The target is a peptidase C39-like domain-containing protein from Pseudomonadaceae.

Target sequence, possibly a single domain: MQALPVSNAAAALDYLGQTVVMELRWAAESTSTWGIYHVLGLVVPMAGVYESGHFLVMDAVNGGDFPDEIFWDTIRTLLPLNPHD

Starting nanobody, numbered sequentially along the chain: EVQLVESGGRLVRTGGSLRLSCAASGSISSIYAMGWFRQAPGKEREVVALIVTSTGRVWHADFVKGRFTISRDNAKNTVYLQMNSLKPEDTAVYYCAALDSRIQSFYWGQGTQVTVSS

The two are predicted to dock like this:
């Protein structure tokens, strides 16, 4: 079992307000989806309510009017972008 | 379709330097990030560095930070990987990769071999 890039709220806080590249893979899938997202917020897990935490994101390429939800356990690669040079 | 042509891989000694190049051509209007992955024998392909084509924002893997630098020539649709302080652990096939919004995945080059001898 591979360690996930984000497994708790403390780790997730480092990404707030950042633009990131993500590899997403759902547990039953053999292929990944890649995209670039602005991390706008997070929702922490609560037993009996939400069992998994997630980010609230905007797709940086095709962003709409409302954030999307990306659950931390679907994230296989998470790359926070920095200015080059 | 998108074509990626890598060049620059060769044999170098430990501590040496090398610069990889990758030129993108074809239907590139939907490419919004480019970069480099590598794969050593018996290991999974791993991301080395990425650059966002519209903003120039970059990411480098921790195992290369301070030694490798990704850059891009916007006019030529070409990305480079400057590799300094090379170690035997850097020996791998290096693949150019281009992230396409239409397929939500990477197009791949054929790879260029980098071998670092002790």
């Amino acid at each position: 079992m591979q360690a996930l890039p984000v497994s708790n709220a403390a780790a997730a806080l480092d990404y707030l307000g950042q633009t990131v590249v993500m590899e997403l893979r759902w547990a039953a899938e053999s292929t990944s989806t890649w995209g670039i997202y602005h991390v706008l917020g997070l929702v922490v897990p609560m037993a009996g309510v939400y069992e998994s935490g997630h980010f609230l994101v905007m797709d940086a390429v095709n962003g709409g009017d409302f954030p999307d939800e990306i659950f931390w356990d679907t994230i296989r690669t998470l790359l926070p972008l920095n200015p080059h040079d | 379709e998108v074509q990626l042509v890598e060049s620059g891989g060769r044999l170098v000694r430990t501590g040496g330097s090398l610069r990889l190049s990758c030129a993108a051509s074809g239907s590139i209007s939907s490419i919004y990030a480019m970069g480099w992955f590598r794969q050593a024998p018996g290991k999974e392909r791993e991301v080395v560095a990425l650059i966002v084509t519209s903003t120039g924002r970059v990411w480098h893997a921790d195992f290369v930070k301070g030694r490798f630098t990704i850059s891009r020539d916007n006019a030529k649709n070409t990305v480079y990987l400057q590799m300094n302080s090379l170690k035997p652990e850097d020996t791998a096939v290096y693949y150019c990769a281009a992230l396409d919004s239409r397929i939500q995945s990477f197009y791949w080059g054929q790879g260029t071999q980098v071998t670092v001898s002790s």

All structures and binding effects described here were computed, and none were measured.

## Mutant 1: R57->L

In the binder's CDR2, R57 hydrogen-bonded to target T19 and the backbone of target L81, and also rested against L81. R57->L was strongly favored by the calculation and was carried forward. Leucine gave up the hydrogen bonds but lay along target L81, N82 and P83, suggesting that nonpolar coverage suited this loop better.

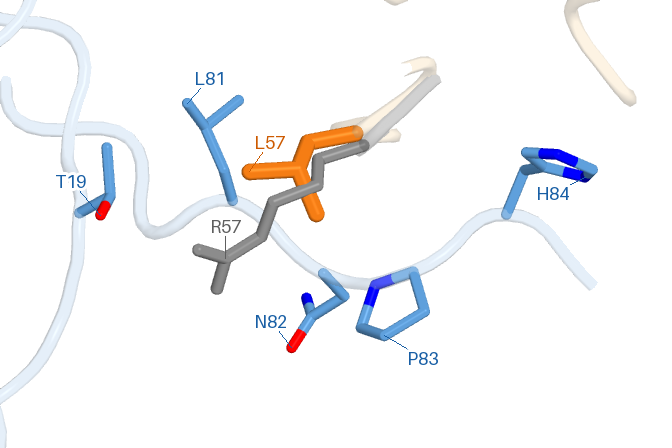
R57->L near target T19 and L81 to H84, with the old side chain gray, the new one orange and target residues blue. Here and below, any dashes link polar atoms that lie close in one sampled model; the text follows the consensus of the predictions, so the two can differ.

## Mutant 2: Y32->V + L99->F + F106->E

Binder Y32 in CDR1 touched target I36 and V61, while L99 and F106 in CDR3 both met target W34. This mutant ranked far lower than the best design so far. No reliable pose emerged. Placing a charge beside the tryptophan may have hurt, but the substitutions' effects could not be separated.

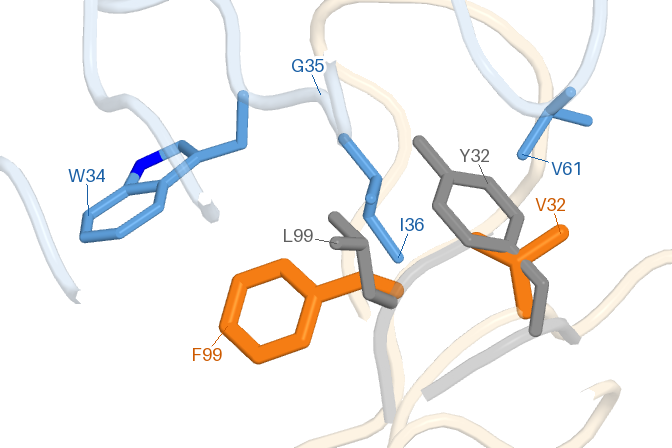
Y32->V + L99->F overlaid on the earlier pose, with target W34, G35, I36 and V61.

## Mutant 3: F106->D

Binder F106, which leaned on target W34, was changed alone to aspartate. The predicted effect was strongly negative. The binder could not be placed with confidence, plausibly because a short carboxylate cannot replace contact between aromatic rings.

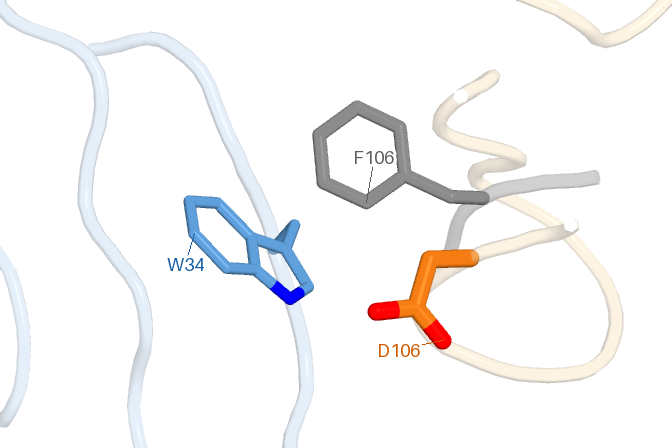
F106->D beside target W34.

## Mutant 4: Y32->F

This substitution removed the hydroxyl from binder Y32, which sat against target I36 and V61. Predicted binding was essentially unchanged, and tyrosine stayed. Phenylalanine kept those contacts and added target G35, so the hydroxyl appeared dispensable.

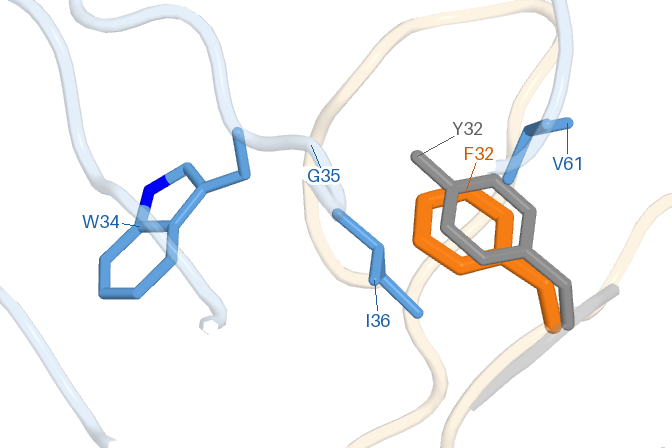
Y32->F with target W34, G35, I36 and V61.

## Mutant 5: G56->N

Binder G56 in CDR2 only grazed target N82 and H84. G56->N ranked about level with the best design so far and was not kept. Asparagine lay against target H84, and their backbones hydrogen-bonded, but the closer contact brought no evident gain.

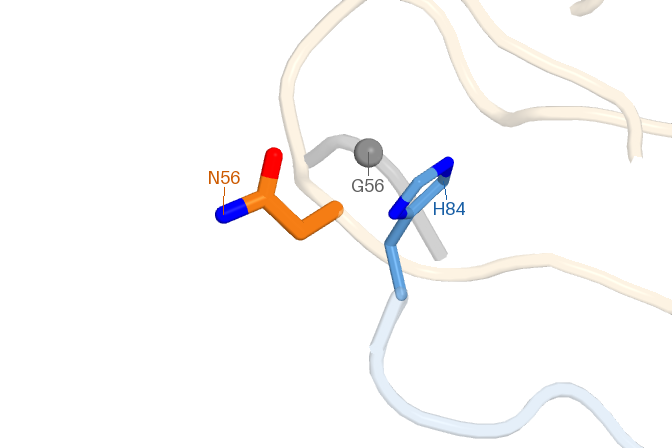
G56->N beside target H84.

## Mutant 6: Q104->M

Binder Q104 in CDR3 touched target T33 and shared a backbone hydrogen bond with target W34. The calculation was indifferent to methionine, so glutamine remained. The same contacts persisted, suggesting that they did not depend on the side-chain amide.

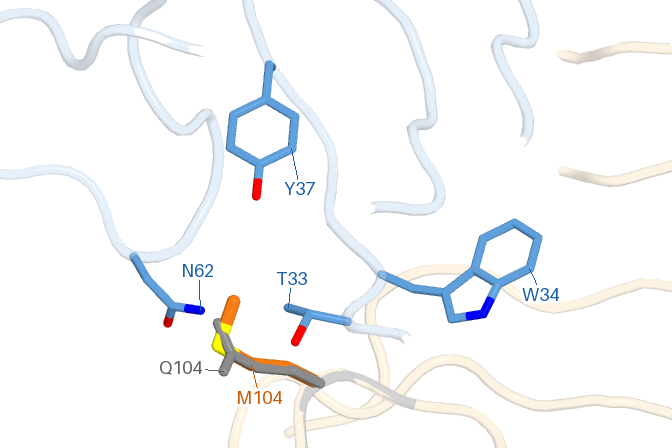
Q104->M with target T33, W34, Y37 and N62.

## Mutant 7: L57->Y + V58->T + S105->V

Binder L57 covered target L81 to P83, and its neighbor V58 paired with the backbone of target N82 and touched H84. Binder S105 in CDR3 brushed target W34. The combination was predicted to bind far worse. With no dependable pose, the loss could not be traced to any one contact or substitution.

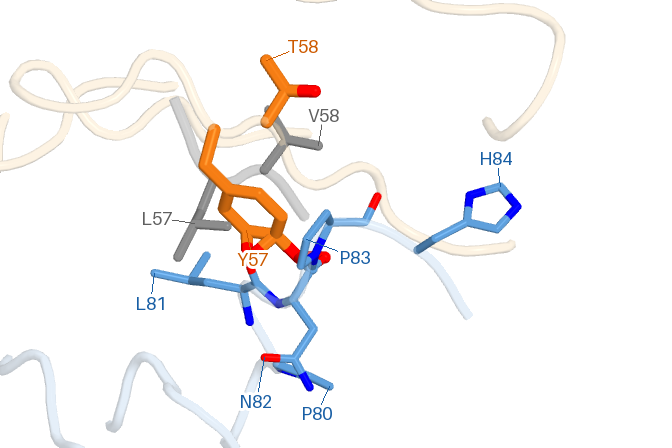
L57->Y + V58->T along target P80 to H84.

## Mutant 8: F106->G

Glycine removed the ring that binder F106 had set against target W34. The substitution was heavily disfavored by the calculation. The binding geometry again became uncertain. Since glycine adds no charge, loss of the ring was the simplest explanation shared with F106->D.

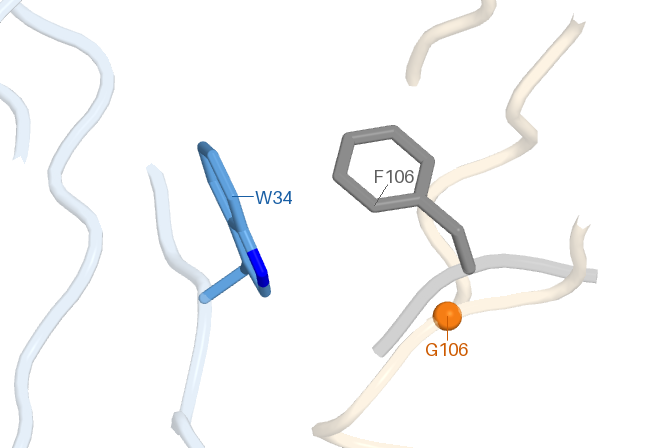
F106->G next to target W34.

## Mutant 9: S101->N + Q104->R + S105->D

In the binder's CDR3, S101 scarcely reached target V61 and N62, Q104 met target T33 and the W34 backbone, and S105 skimmed target W34. Together the substitutions were predicted to boost binding, and all were carried forward.

Binder N101 rested on target V61 and hydrogen-bonded to N62. Binder R104 kept glutamine's contacts, added hydrogen bonds to target Y37 and the W34 backbone, and formed a salt bridge with target D59. Binder D105 only grazed target S32 and W34. The new polar pairings probably helped, although no substitution was tested alone.

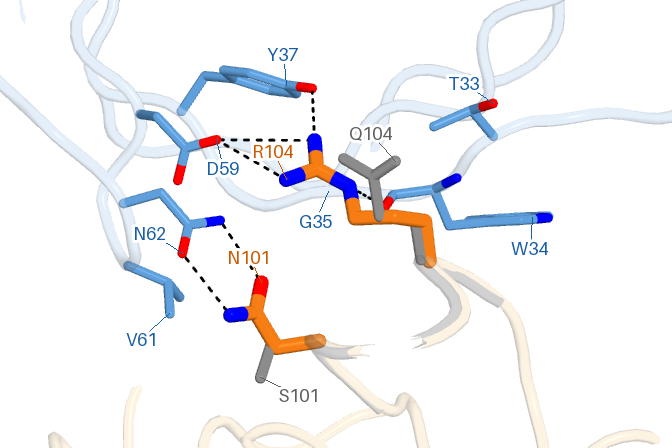
S101->N + Q104->R with target T33, W34, Y37, D59, V61 and N62.

## Mutant 10: L57->A + V58->T + N101->A

Binder L57 and V58 lined target L81 to H84, while binder N101 engaged target V61 and N62. The mutant ranked lower than the best design so far. Binder A57 reached only target L81, and binder T58 kept the backbone bond to target N82 but lost H84. Binder A101 hardly touched the target, and framework I70 lost a backbone hydrogen bond to target H84. Thinner contact at either site could have caused the decline.

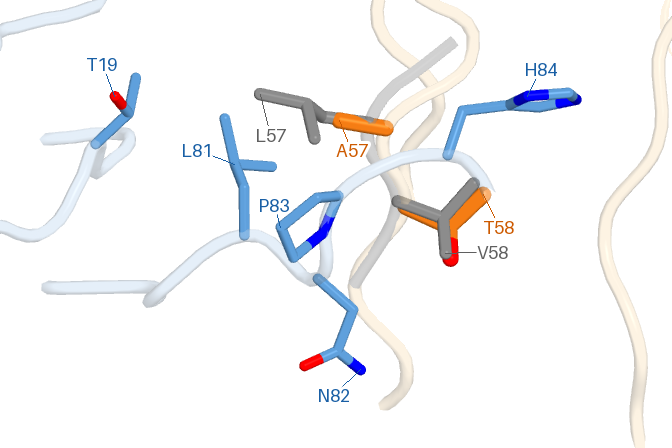
L57->A + V58->T near target T19 and L81 to H84.

## Mutant 11: L50->F + W59->F + R104->H

In CDR2, binder L50 touched target V21, and binder W59 lay on target L79 and P80. Binder R104 engaged target T33, W34, Y37 and D59. The substitutions were predicted to diminish binding sharply. Binder F50 met target L79 instead of V21, while binder F59 kept tryptophan's partners. Binder H104 retained only the contact with target T33 and the backbone pairing with W34. Histidine is shorter than arginine and mostly uncharged, which probably cost the salt bridge, though the CDR2 changes may also have hurt.

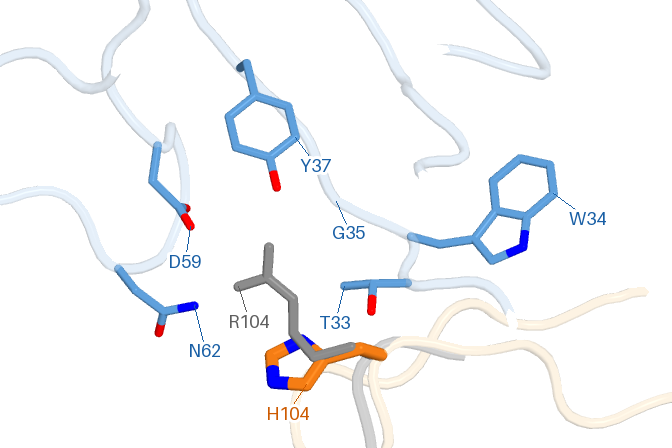
R104->H with target T33, W34, Y37 and D59.

## Mutant 12: A33->F + L50->Y + W59->Q

Binder A33 in CDR1 lightly touched target I36, binder L50 met target V21, and binder W59 covered target L79 and P80. The predicted effect was large and negative. No trustworthy pose was obtained, so crowding by the new rings and loss of tryptophan's surface remained only possible explanations.

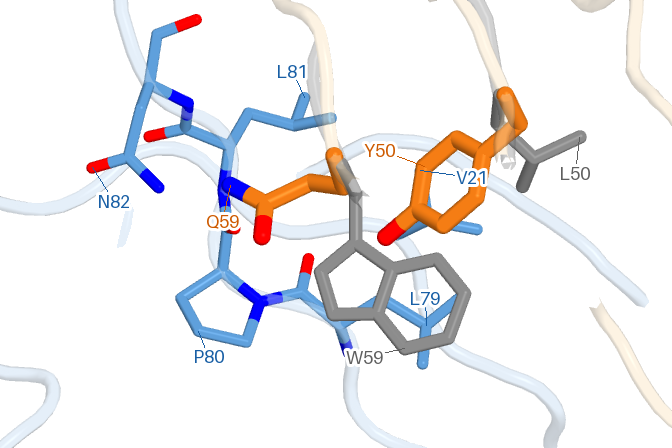
L50->Y + W59->Q overlaid on the earlier pose, with target V21 and L79 to N82.

## Mutant 13: Y32->I

Binder Y32, still against target I36 and V61, became isoleucine. This mutant was predicted to bind better and became the best design so far. Its partners were unchanged, so contacts alone did not explain the gain. A compact aliphatic side chain may have fitted this nonpolar patch better than either tyrosine or phenylalanine.

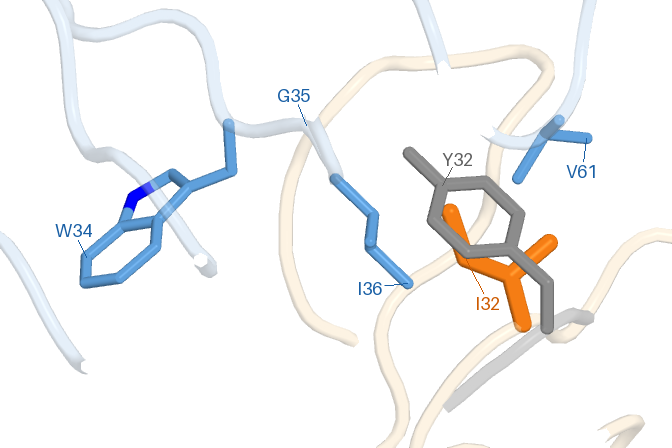
Y32->I with target W34, G35, I36 and V61.

## Mutant 14: W59->F

Binder W59, lying over target L79 and P80, was changed alone to phenylalanine. The predicted effect was roughly neutral, and tryptophan was retained. The smaller ring reached the same residues, which pointed to L50->F, R104->H or the combination as the trouble in mutant 11.

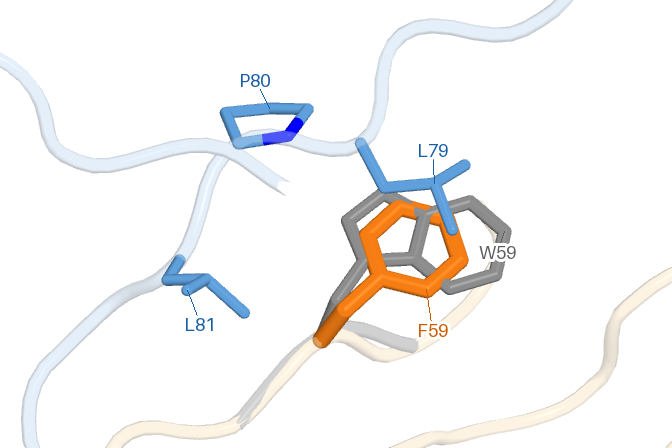
W59->F beside target L79, P80 and L81.

## Mutant 15: L57->I

In the best design so far, binder L57 touched target T19 as well as L81, N82 and P83. Its isomer isoleucine ranked far lower. It reached only target L81, and binder V58 and I70 both lost contact with target H84. Branching closer to the backbone probably kept the side chain from spreading along the loop.

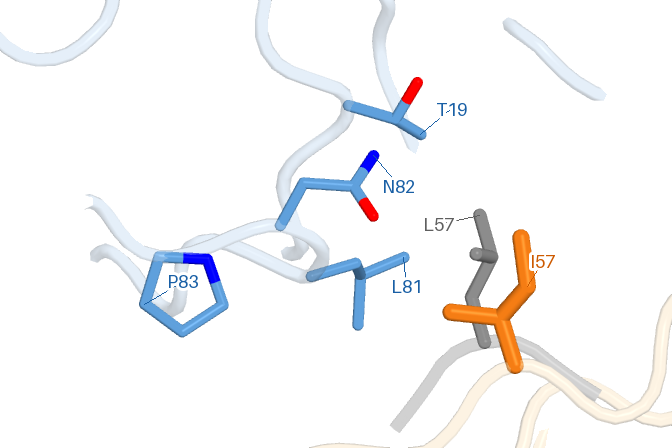
L57->I with target T19, L81, N82 and P83.

## Mutant 16: L57->W

Tryptophan replaced binder L57 against the same target residues, T19 and L81 to P83. It ranked about the same, so leucine stayed. The ring preserved those contacts, although binder V58 and I70 again lost target H84. Isoleucine's penalty therefore seemed to reflect poor coverage more than the loss of H84.

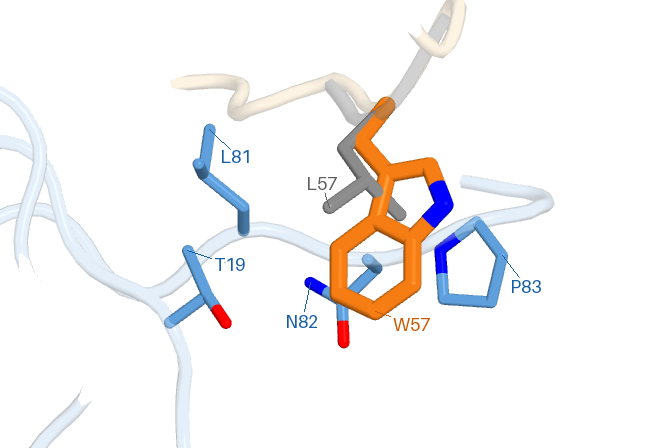
L57->W with target T19, L81, N82 and P83.

## Mutant 17: V52->W

Binder V52 in CDR2 sat against target I36 and L81. V52->W was predicted to bind much worse. The binder adopted a different pose, with tryptophan on target W34, G35 and I36, suggesting that the original site had no room for it.

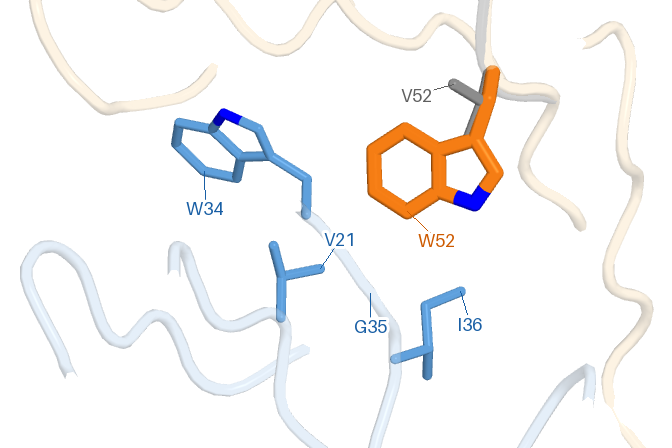
V52->W with the old binder overlaid on the new pose, near target V21, W34, G35 and I36.

## What the predictions favor

The best design overall was mutant 13, carrying Y32->I + R57->L + S101->N + Q104->R + S105->D. It ranked far higher than the start, and its interface was modelled with confidence.

Final sequence: EVQLVESGGRLVRTGGSLRLSCAASGSISSIIAMGWFRQAPGKEREVVALIVTSTGLVWHADFVKGRFTISRDNAKNTVYLQMNSLKPEDTAVYYCAALDNRIRDFYWGQGTQVTVSS

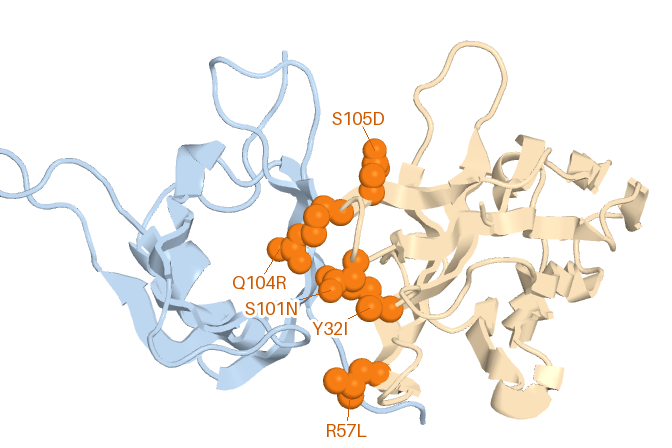
The whole final complex, with the target pale blue, the binder pale orange and side chains that differ from the start as orange spheres.

The predictions favored a largely nonpolar interface, supported by backbone pairing of binder V58 with target N82 and of binder R104 with target W34. Binder position 57 needed a hydrophobic side chain spanning target L81 to P83, such as leucine or tryptophan. Isoleucine ranked highest at binder position 32, against target I36 and V61. Tryptophan or phenylalanine served at binder position 59, over target L79 and P80, and binder F106 supplied an important ring beside target W34. Binder N101 and R104, favored as a set with D105, added polar links to target N62, Y37 and D59.

The calculation argued against arginine or isoleucine at binder position 57, aspartate or glycine at 106, and the bulk of tryptophan at 52. Aromatic residues at binder positions 33, 50 and 99, tyrosine at 57 and histidine at 104 appeared only in disfavored combinations, so the case against each was less certain.